The target is ribonuclease P protein component 4 from a Candidatus Helarchaeota archaeon: MANRIIKRKKFIKKIASEQIIVLFEQAKQIFKEDPGKSQRYTDMARAISKKCKARIPGQYKIQICRHCKSYLMPGKNCRIRIRSNKKRHMTITCFNCKKSTRYYY

The starting binder is a nanobody: QVQLQESGGGLVQPGGSLRLSCAASGDIDSDFTMGWYRQAPGHQRELVAVKTSGGSTTYTESVKGRFTISRDNARKMVYLQMNSLKPEDTAVYYCNASVFVRDGGYLYWYDYWGQGTQVTVSS

Structure prediction before any mutation:
Amino acid sequence: MANRIIKRKKFIKKIASEQIIVLFEQAKQIFKEDPGKSQRYTDMARAISKKCKARIPGQYKIQICRHCKSYLMPGKNCRIRIRSNKKRHMTITCFNCKKSTRYYY
Amino acid sequence: QVQLQESGGGLVQPGGSLRLSCAASGDIDSDFTMGWYRQAPGHQRELVAVKTSGGSTTYTESVKGRFTISRDNARKMVYLQMNSLKPEDTAVYYCNASVFVRDGGYLYWYDYWGQGTQVTVSS
């Protein structure tokens, strides 16, 4: 019983992870033509990630504003600045909500 | 600057196989995602396969088990092995690369596309 539940949860997470990637690629493809649809795909990917406890890959995490949840395209509706004062980090400024998020790497 | 060149398209019978290649030229020195998209006449361009910078792969449902994306970083190549081809796979196939480029203390996201290669599956 417990082993079947664990295997089922693993399978659901694998499927969810694949769908998250598809949705972010679709959001990227349609952003210029229909930013509203791009946002819808992003919201769906976030919902799947939350429901299935499937991680969003790091490259896509930086494409979501942590504050307003807008899909972010650097050079269009956000700016990414690299800084190296004490520790290397990037600062992402969302032009929709005007807030910034810092990521260390 | 990055340029992408697809090759390997052609005419093939149902059940046949093709291997698409995409050569990247220029300095690609950062983490990037590479993928294959396709577009049939009258349809939107759709994702076929993607390989993320972290190495994860995914495929659209209609090609799972038949298509395999792979990548040779040393040669700056990405491949799409297409087996058990069906008439509904007929489309122009595009290579795509998304890269971060550093300029003046800022990162810019650049999205590069090839010109496309025609794949036709018919008897």
């Amino acid at each position: 019983m417990a082993n079947r539940i664990i295997k089922r949860k693993k399978f659901i997470k694998k499927i969810a992870s694949e769908q998250i990637i598809v949705l972010f690629e679709q959001a990227k493809q349609i952003f210029k033509e229909d930013p509203g649809k791009s946002q819808r795909y992003t919201d769906m990917a976030r919902a799947i990630s939350k429901k299935c406890k499937a991680r969003i890959p790091g490259q896509y995490k930086i494409q979501i504003c942590r504050h307003c949840k807008s899909y972010l395209m650097p050079g269009k509706n956000c700016r990414i600045r690299i800084r190296s004062n004490k520790k290397r980090h990037m600062t992402i400024t969302c032009f929709n909500c005007k807030k910034s998020t810092r990521y260390y790497y | 600057q990055v340029q992408l060149q697809e090759s390997g398209g052609g005419l093939v019978q149902p059940g046949g196989s093709l291997r698409l290649s995409c050569a990247a030229s220029g300095d690609i020195d950062s983490d990037f995602t590479m993928g294959w998209y396709r577009q049939a006449p009258g349809h939107q361009r759709e994702l076929v396969a993607v390989k993320t910078s972290g190495g994860s792969t995914t495929y659209t449902e209609s090609v799972k088990g038949r298509f395999t994306i792979s990548r040779d970083n040393a040669r700056k190549m990405v491949y799409l092995q297409m087996n058990s081809l069906k008439p509904e796979d007929t489309a122009v196939y595009y290579c795509n690369a998304s890269v971060f480029v550093r300029d003046g203390g800022y990162l810019y996201w650049y999205d590069y596309w090839g010109q496309g290669t025609q794949v036709t599956v018919s008897s």

The site spans target helices carrying E18, I21, E25, K28, Q59 and I62, a loop at P74, and a strand running through R79 to I82. The binder meets it with all three CDRs and part of its framework. Numbering is sequential along each chain, with no antibody scheme. All structures and binding outcomes here come from computation rather than experiment. Each variant is compared with the parent, the best design so far.

## Variant 1: L107Y

In CDR3, L107 lies against target I80 and I82 and forms a backbone hydrogen bond with I80. L107Y is predicted to be very damaging, and the parent stays. No reliable pose emerges; the larger ring may not fit beside the two isoleucines.

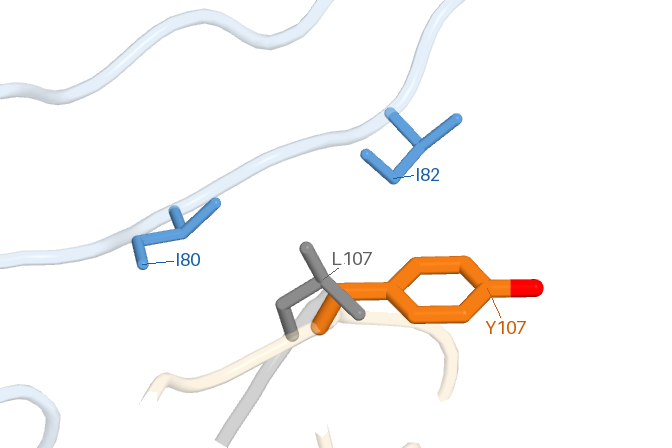
L107Y beside target I80 and I82, with the old side chain gray, the new one orange and target residues blue. Throughout, dashed lines are the polar contacts of just the one model drawn; some don't hold up in repeat predictions, and the text doesn't count them.

## Variant 2: L107P

L107P replaces the same strand-pairing leucine with proline. This is expected to hurt badly, and the binder cannot be placed with confidence. Proline lacks an amide hydrogen and restricts the backbone, which probably disrupts pairing with target I80.

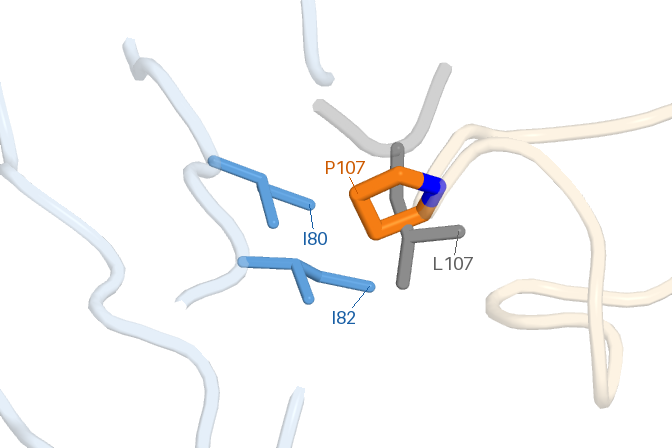
L107P with target I80 and I82.

## Variant 3: T58N/G105W

T58N/G105W alters a CDR2 threonine resting on target E18 and I21, and a CDR3 glycine whose backbone bonds to that of target I82. The pair is far inferior by the score and yields no dependable pose. Tryptophan may crowd the strand, or asparagine may suit I21 poorly.

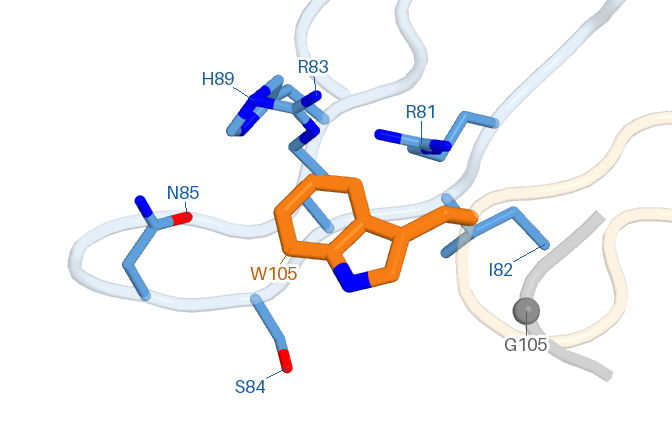
G105W laid onto the parent's pose, near target R81 to N85 and H89.

## Variant 4: Y106E

The ring of CDR3 Y106 lies against target R79 and R81. Y106E is computed to be unfavorable, and its placement is uncertain. Although glutamate complements the arginines' charge, it apparently cannot replace a broad aromatic surface.

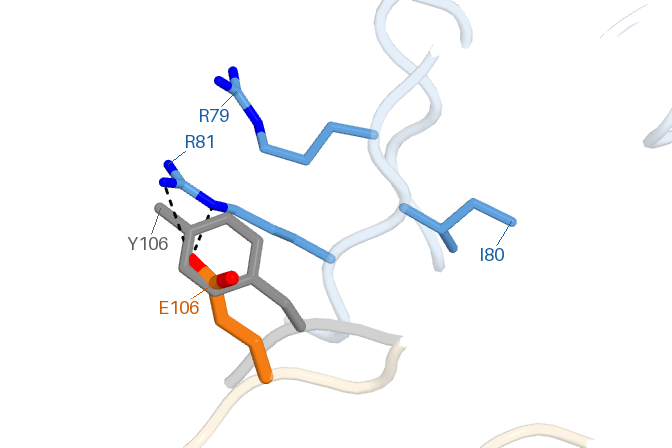
Y106E with target R79, I80 and R81.

## Variant 5: D29S

D29S removes a CDR1 charge that has no stable contact with the target. It is expected to help, and this variant becomes the parent. S29 makes no stable contact either. Elsewhere, binder Q44 gains a hydrogen bond to target K37 and binder W109 meets K28, while binder T33 and N96 lose hydrogen bonds. These indirect shifts do not clearly explain the gain.

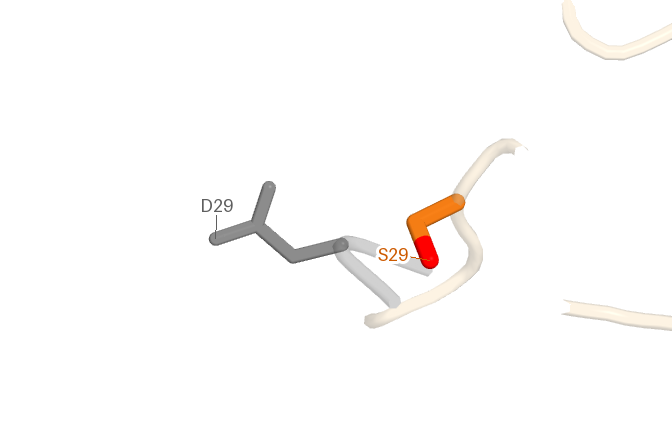
D29S with the old binder laid onto the new pose, and no target residue near enough to draw.

## Variant 6: T58A/Y59V

T58A/Y59V shrinks two CDR2 residues: T58 now touches target E18, and Y59 grazes V22. The variant is superior by the score, so both mutations carry forward. A58 sits against both E18 and I21, V59 remains peripheral, and binder Y106 gains a hydrogen bond to target R81. Alanine may fit the helix more closely, though its effect is not isolated.

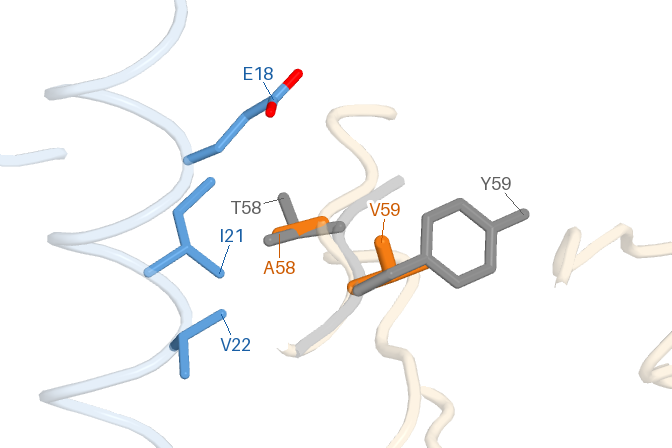
T58A/Y59V with target E18, I21 and V22.

## Variant 7: V59I

V59I adds a carbon to a side chain that only brushes target V22. The mutation is predicted to be tolerated, without a gain, so valine stays. I59 is equally marginal, which probably explains the indifference, although the bond from binder Y106 to target R81 drops out.

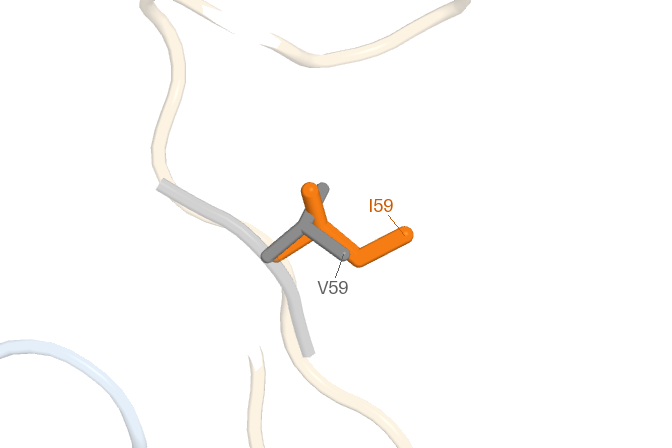
V59I, with no target residue near enough to draw.

## Variant 8: S53N/N96R

In the parent, CDR2 S53 only skims target Q59, as CDR3 N96 does K28. S53N/N96R is computed to be favorable and becomes the parent.

N53 makes a backbone hydrogen bond to Q59, and R96 forms a salt bridge with target E25. Binder T52 gains contact with Q59 and Y60, while binder Q44 switches its hydrogen bond from K37 to E33. The new bonds plausibly outweigh repulsion between R96 and nearby K28, but neither mutation can be credited alone.

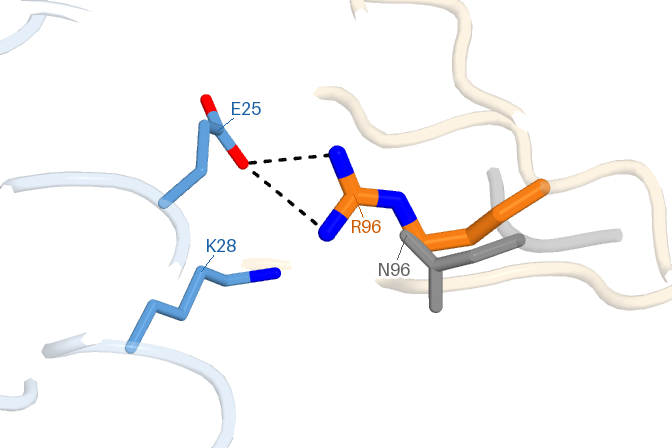
N96R with target E25 and K28.

## Variant 9: F100L/D103R

F100L/D103R changes two CDR3 residues: F100 rests on target I62 and I80, while D103 has no lasting contact. The combination is predicted to be advantageous, and both mutations are kept. L100 scarcely reaches I62 and R103 finds no steady partner, so the contacts leave this improvement unexplained.

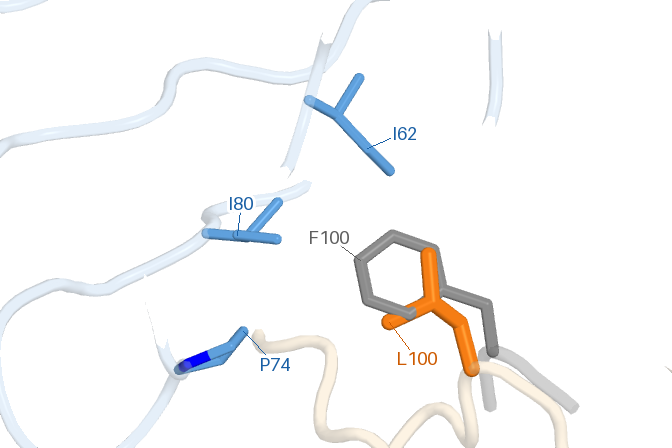
F100L with target I62, P74 and I80.

## Variant 10: L100I/Y106N

L100I/Y106N reshapes the leucine grazing target I62 and replaces the tyrosine that lies on R79 and R81 and hydrogen-bonds to R81. It is expected to hurt greatly. I100 stays marginal, and N106 keeps the hydrogen bond but loses the packing. Binder N53 also loses its bond to Q59, and binder Y108 its contact with P74. Together with Y106E, this suggests that the ring matters, although L100I may contribute.

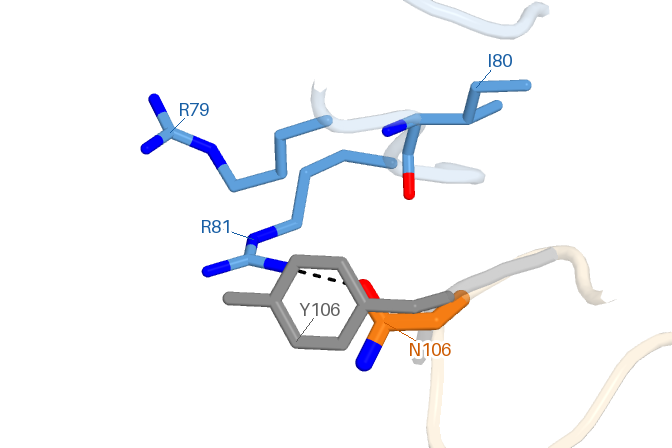
Y106N with target R79, I80 and R81.

## Variant 11: V50R/A58Y

V50R/A58Y enlarges two CDR2 residues, V50 against target E25 and A58 against E18 and I21. By the score, the result is far inferior to the parent. No trustworthy pose is found. Crowding at the helix is a likely cause, even though arginine could in principle pair with E25.

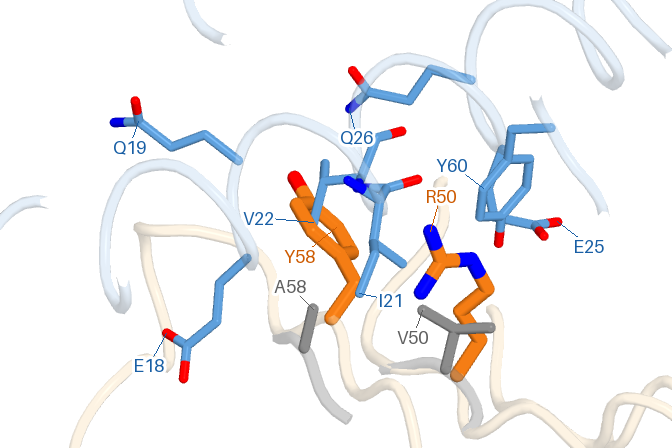
V50R/A58Y laid onto the parent's pose, near target residues including E18, I21, V22 and E25.

## Variant 12: V59L/Y108F

Binder V59 lightly touches target V22, and CDR3 Y108 covers the target loop at P74 and G75. V59L/Y108F is computed to be unfavorable. F108 keeps the loop contacts, but L59 has no steady contact, binder T52 leaves Y60, and binder N53 loses its bond to Q59. A shift in CDR2 may be responsible, though the missing hydroxyl could also matter.

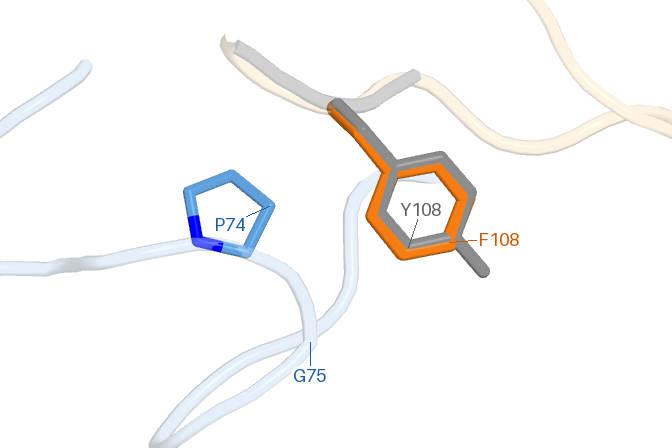
Y108F with target P74 and G75.

## Variant 13: T33A/L100E

T33A/L100E replaces a CDR1 threonine hydrogen-bonded to target Q59 and the leucine at the edge of I62. The pair is predicted to be damaging. A33 merely brushes E25, E100 has no stable partner, and binder W109 moves from K28 to I62 and I80. Target Q59 loses its bonds to both positions 33 and 53, probably accounting for part of the cost.

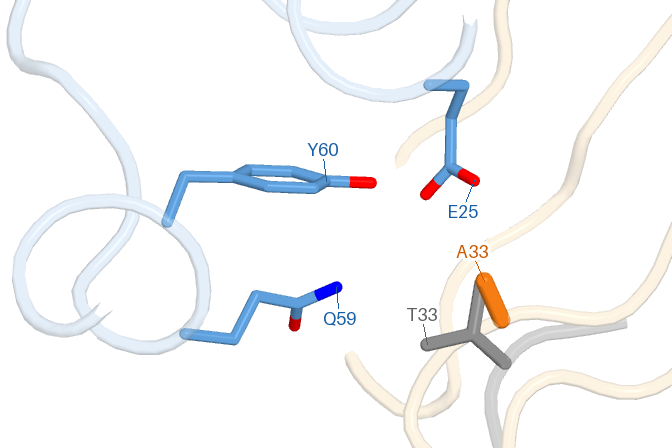
T33A with target E25, Q59 and Y60.

## Variant 14: N53Q

N53Q lengthens a residue that leans on target Q59 and makes a backbone hydrogen bond to it. The variant is about equal by the score, and the parent is retained. Q53 preserves both interactions, suggesting that either amide side chain fits.

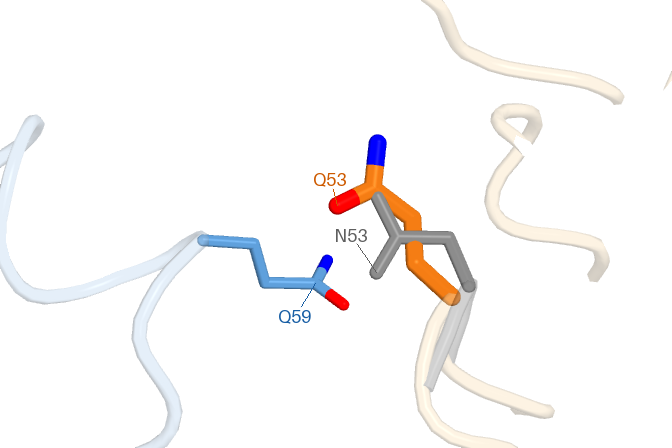
N53Q with target Q59.

## Variant 15: A58I/L100R

A58I/L100R places a branched side chain where alanine meets target E18 and I21, and a charge where leucine grazes I62. This is computed to be strongly unfavorable, with no reliable pose. Position 58 may have little spare room, but the arginine could also be the cause.

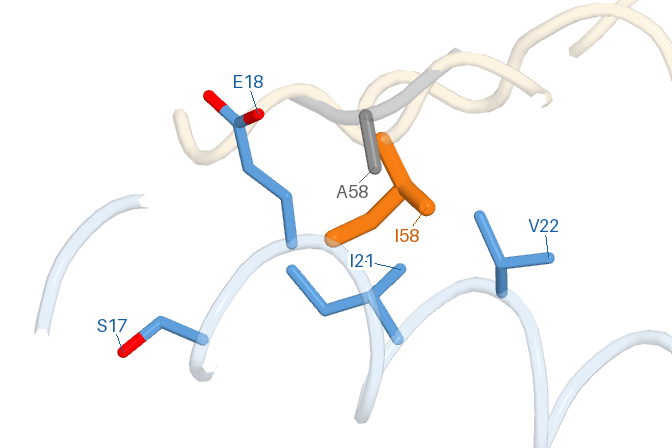
A58I laid onto the parent's pose, with target S17, E18, I21 and V22.

## Variant 16: T52I/L107V

Binder T52 contacts target I21, Q59 and Y60, while L107 lies on I80 and I82. T52I/L107V is expected to hurt and is not kept. I52 adds a contact with P57, and V107 retains the strand contacts and backbone bond, so the contacts do not explain the loss. Valine may simply fill the space less well than leucine.

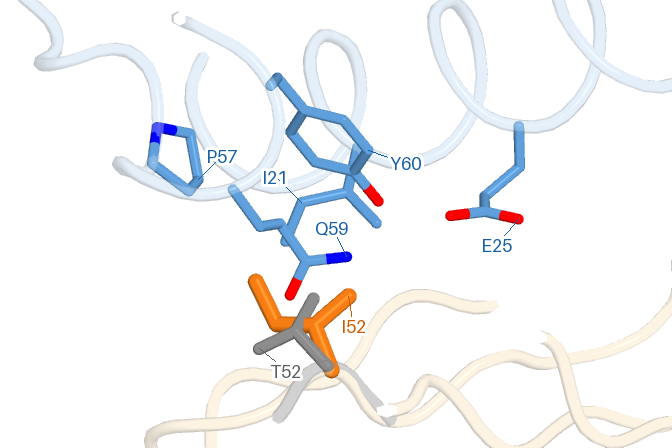
T52I with target I21, E25, P57, Q59 and Y60.

## What the target favors

The best design is variant 9, which carries D29S/S53N/T58A/Y59V/N96R/F100L/D103R. It is far superior to the start by the score, and its interface is predicted with confidence.

Its sequence is: QVQLQESGGGLVQPGGSLRLSCAASGDISSDFTMGWYRQAPGHQRELVAVKTNGGSTAVTESVKGRFTISRDNARKMVYLQMNSLKPEDTAVYYCRASVLVRRGGYLYWYDYWGQGTQVTVSS

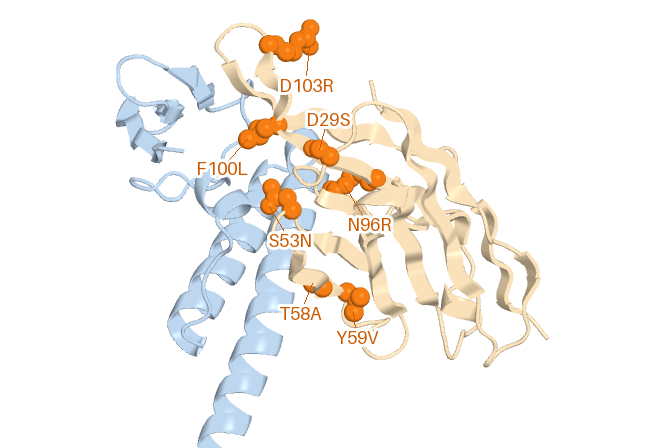
The final complex, with the target pale blue, the binder pale orange and side chains that differ from the start as orange spheres.

The predictions favor a CDR3 that pairs with the target strand, through backbone bonds from G105 to I82 and from L107 to I80. Leucine is preferred at 107, and tyrosine at 106 suits target R79 and R81. The binder's aromatic Y108 and W109 cover the region around target P74.

Along the helices, the favored design sets compact side chains at 50, 52 and 58 against target E18, I21 and E25. Complementary charges surround them: binder K64 with E18, R96 with E25, and D111 with K28. Target Q59 takes hydrogen bonds from binder T33 and from position 53, where asparagine and glutamine serve alike. Away from direct contact, serine is favored over aspartate at 29.

The predictions argue most directly against proline or tyrosine at 107 and glutamate at 106. Bulk at 50, 58 or 105, charge at 100, and loss of the T33 hydroxyl also look best avoided, though that evidence comes only from paired mutations.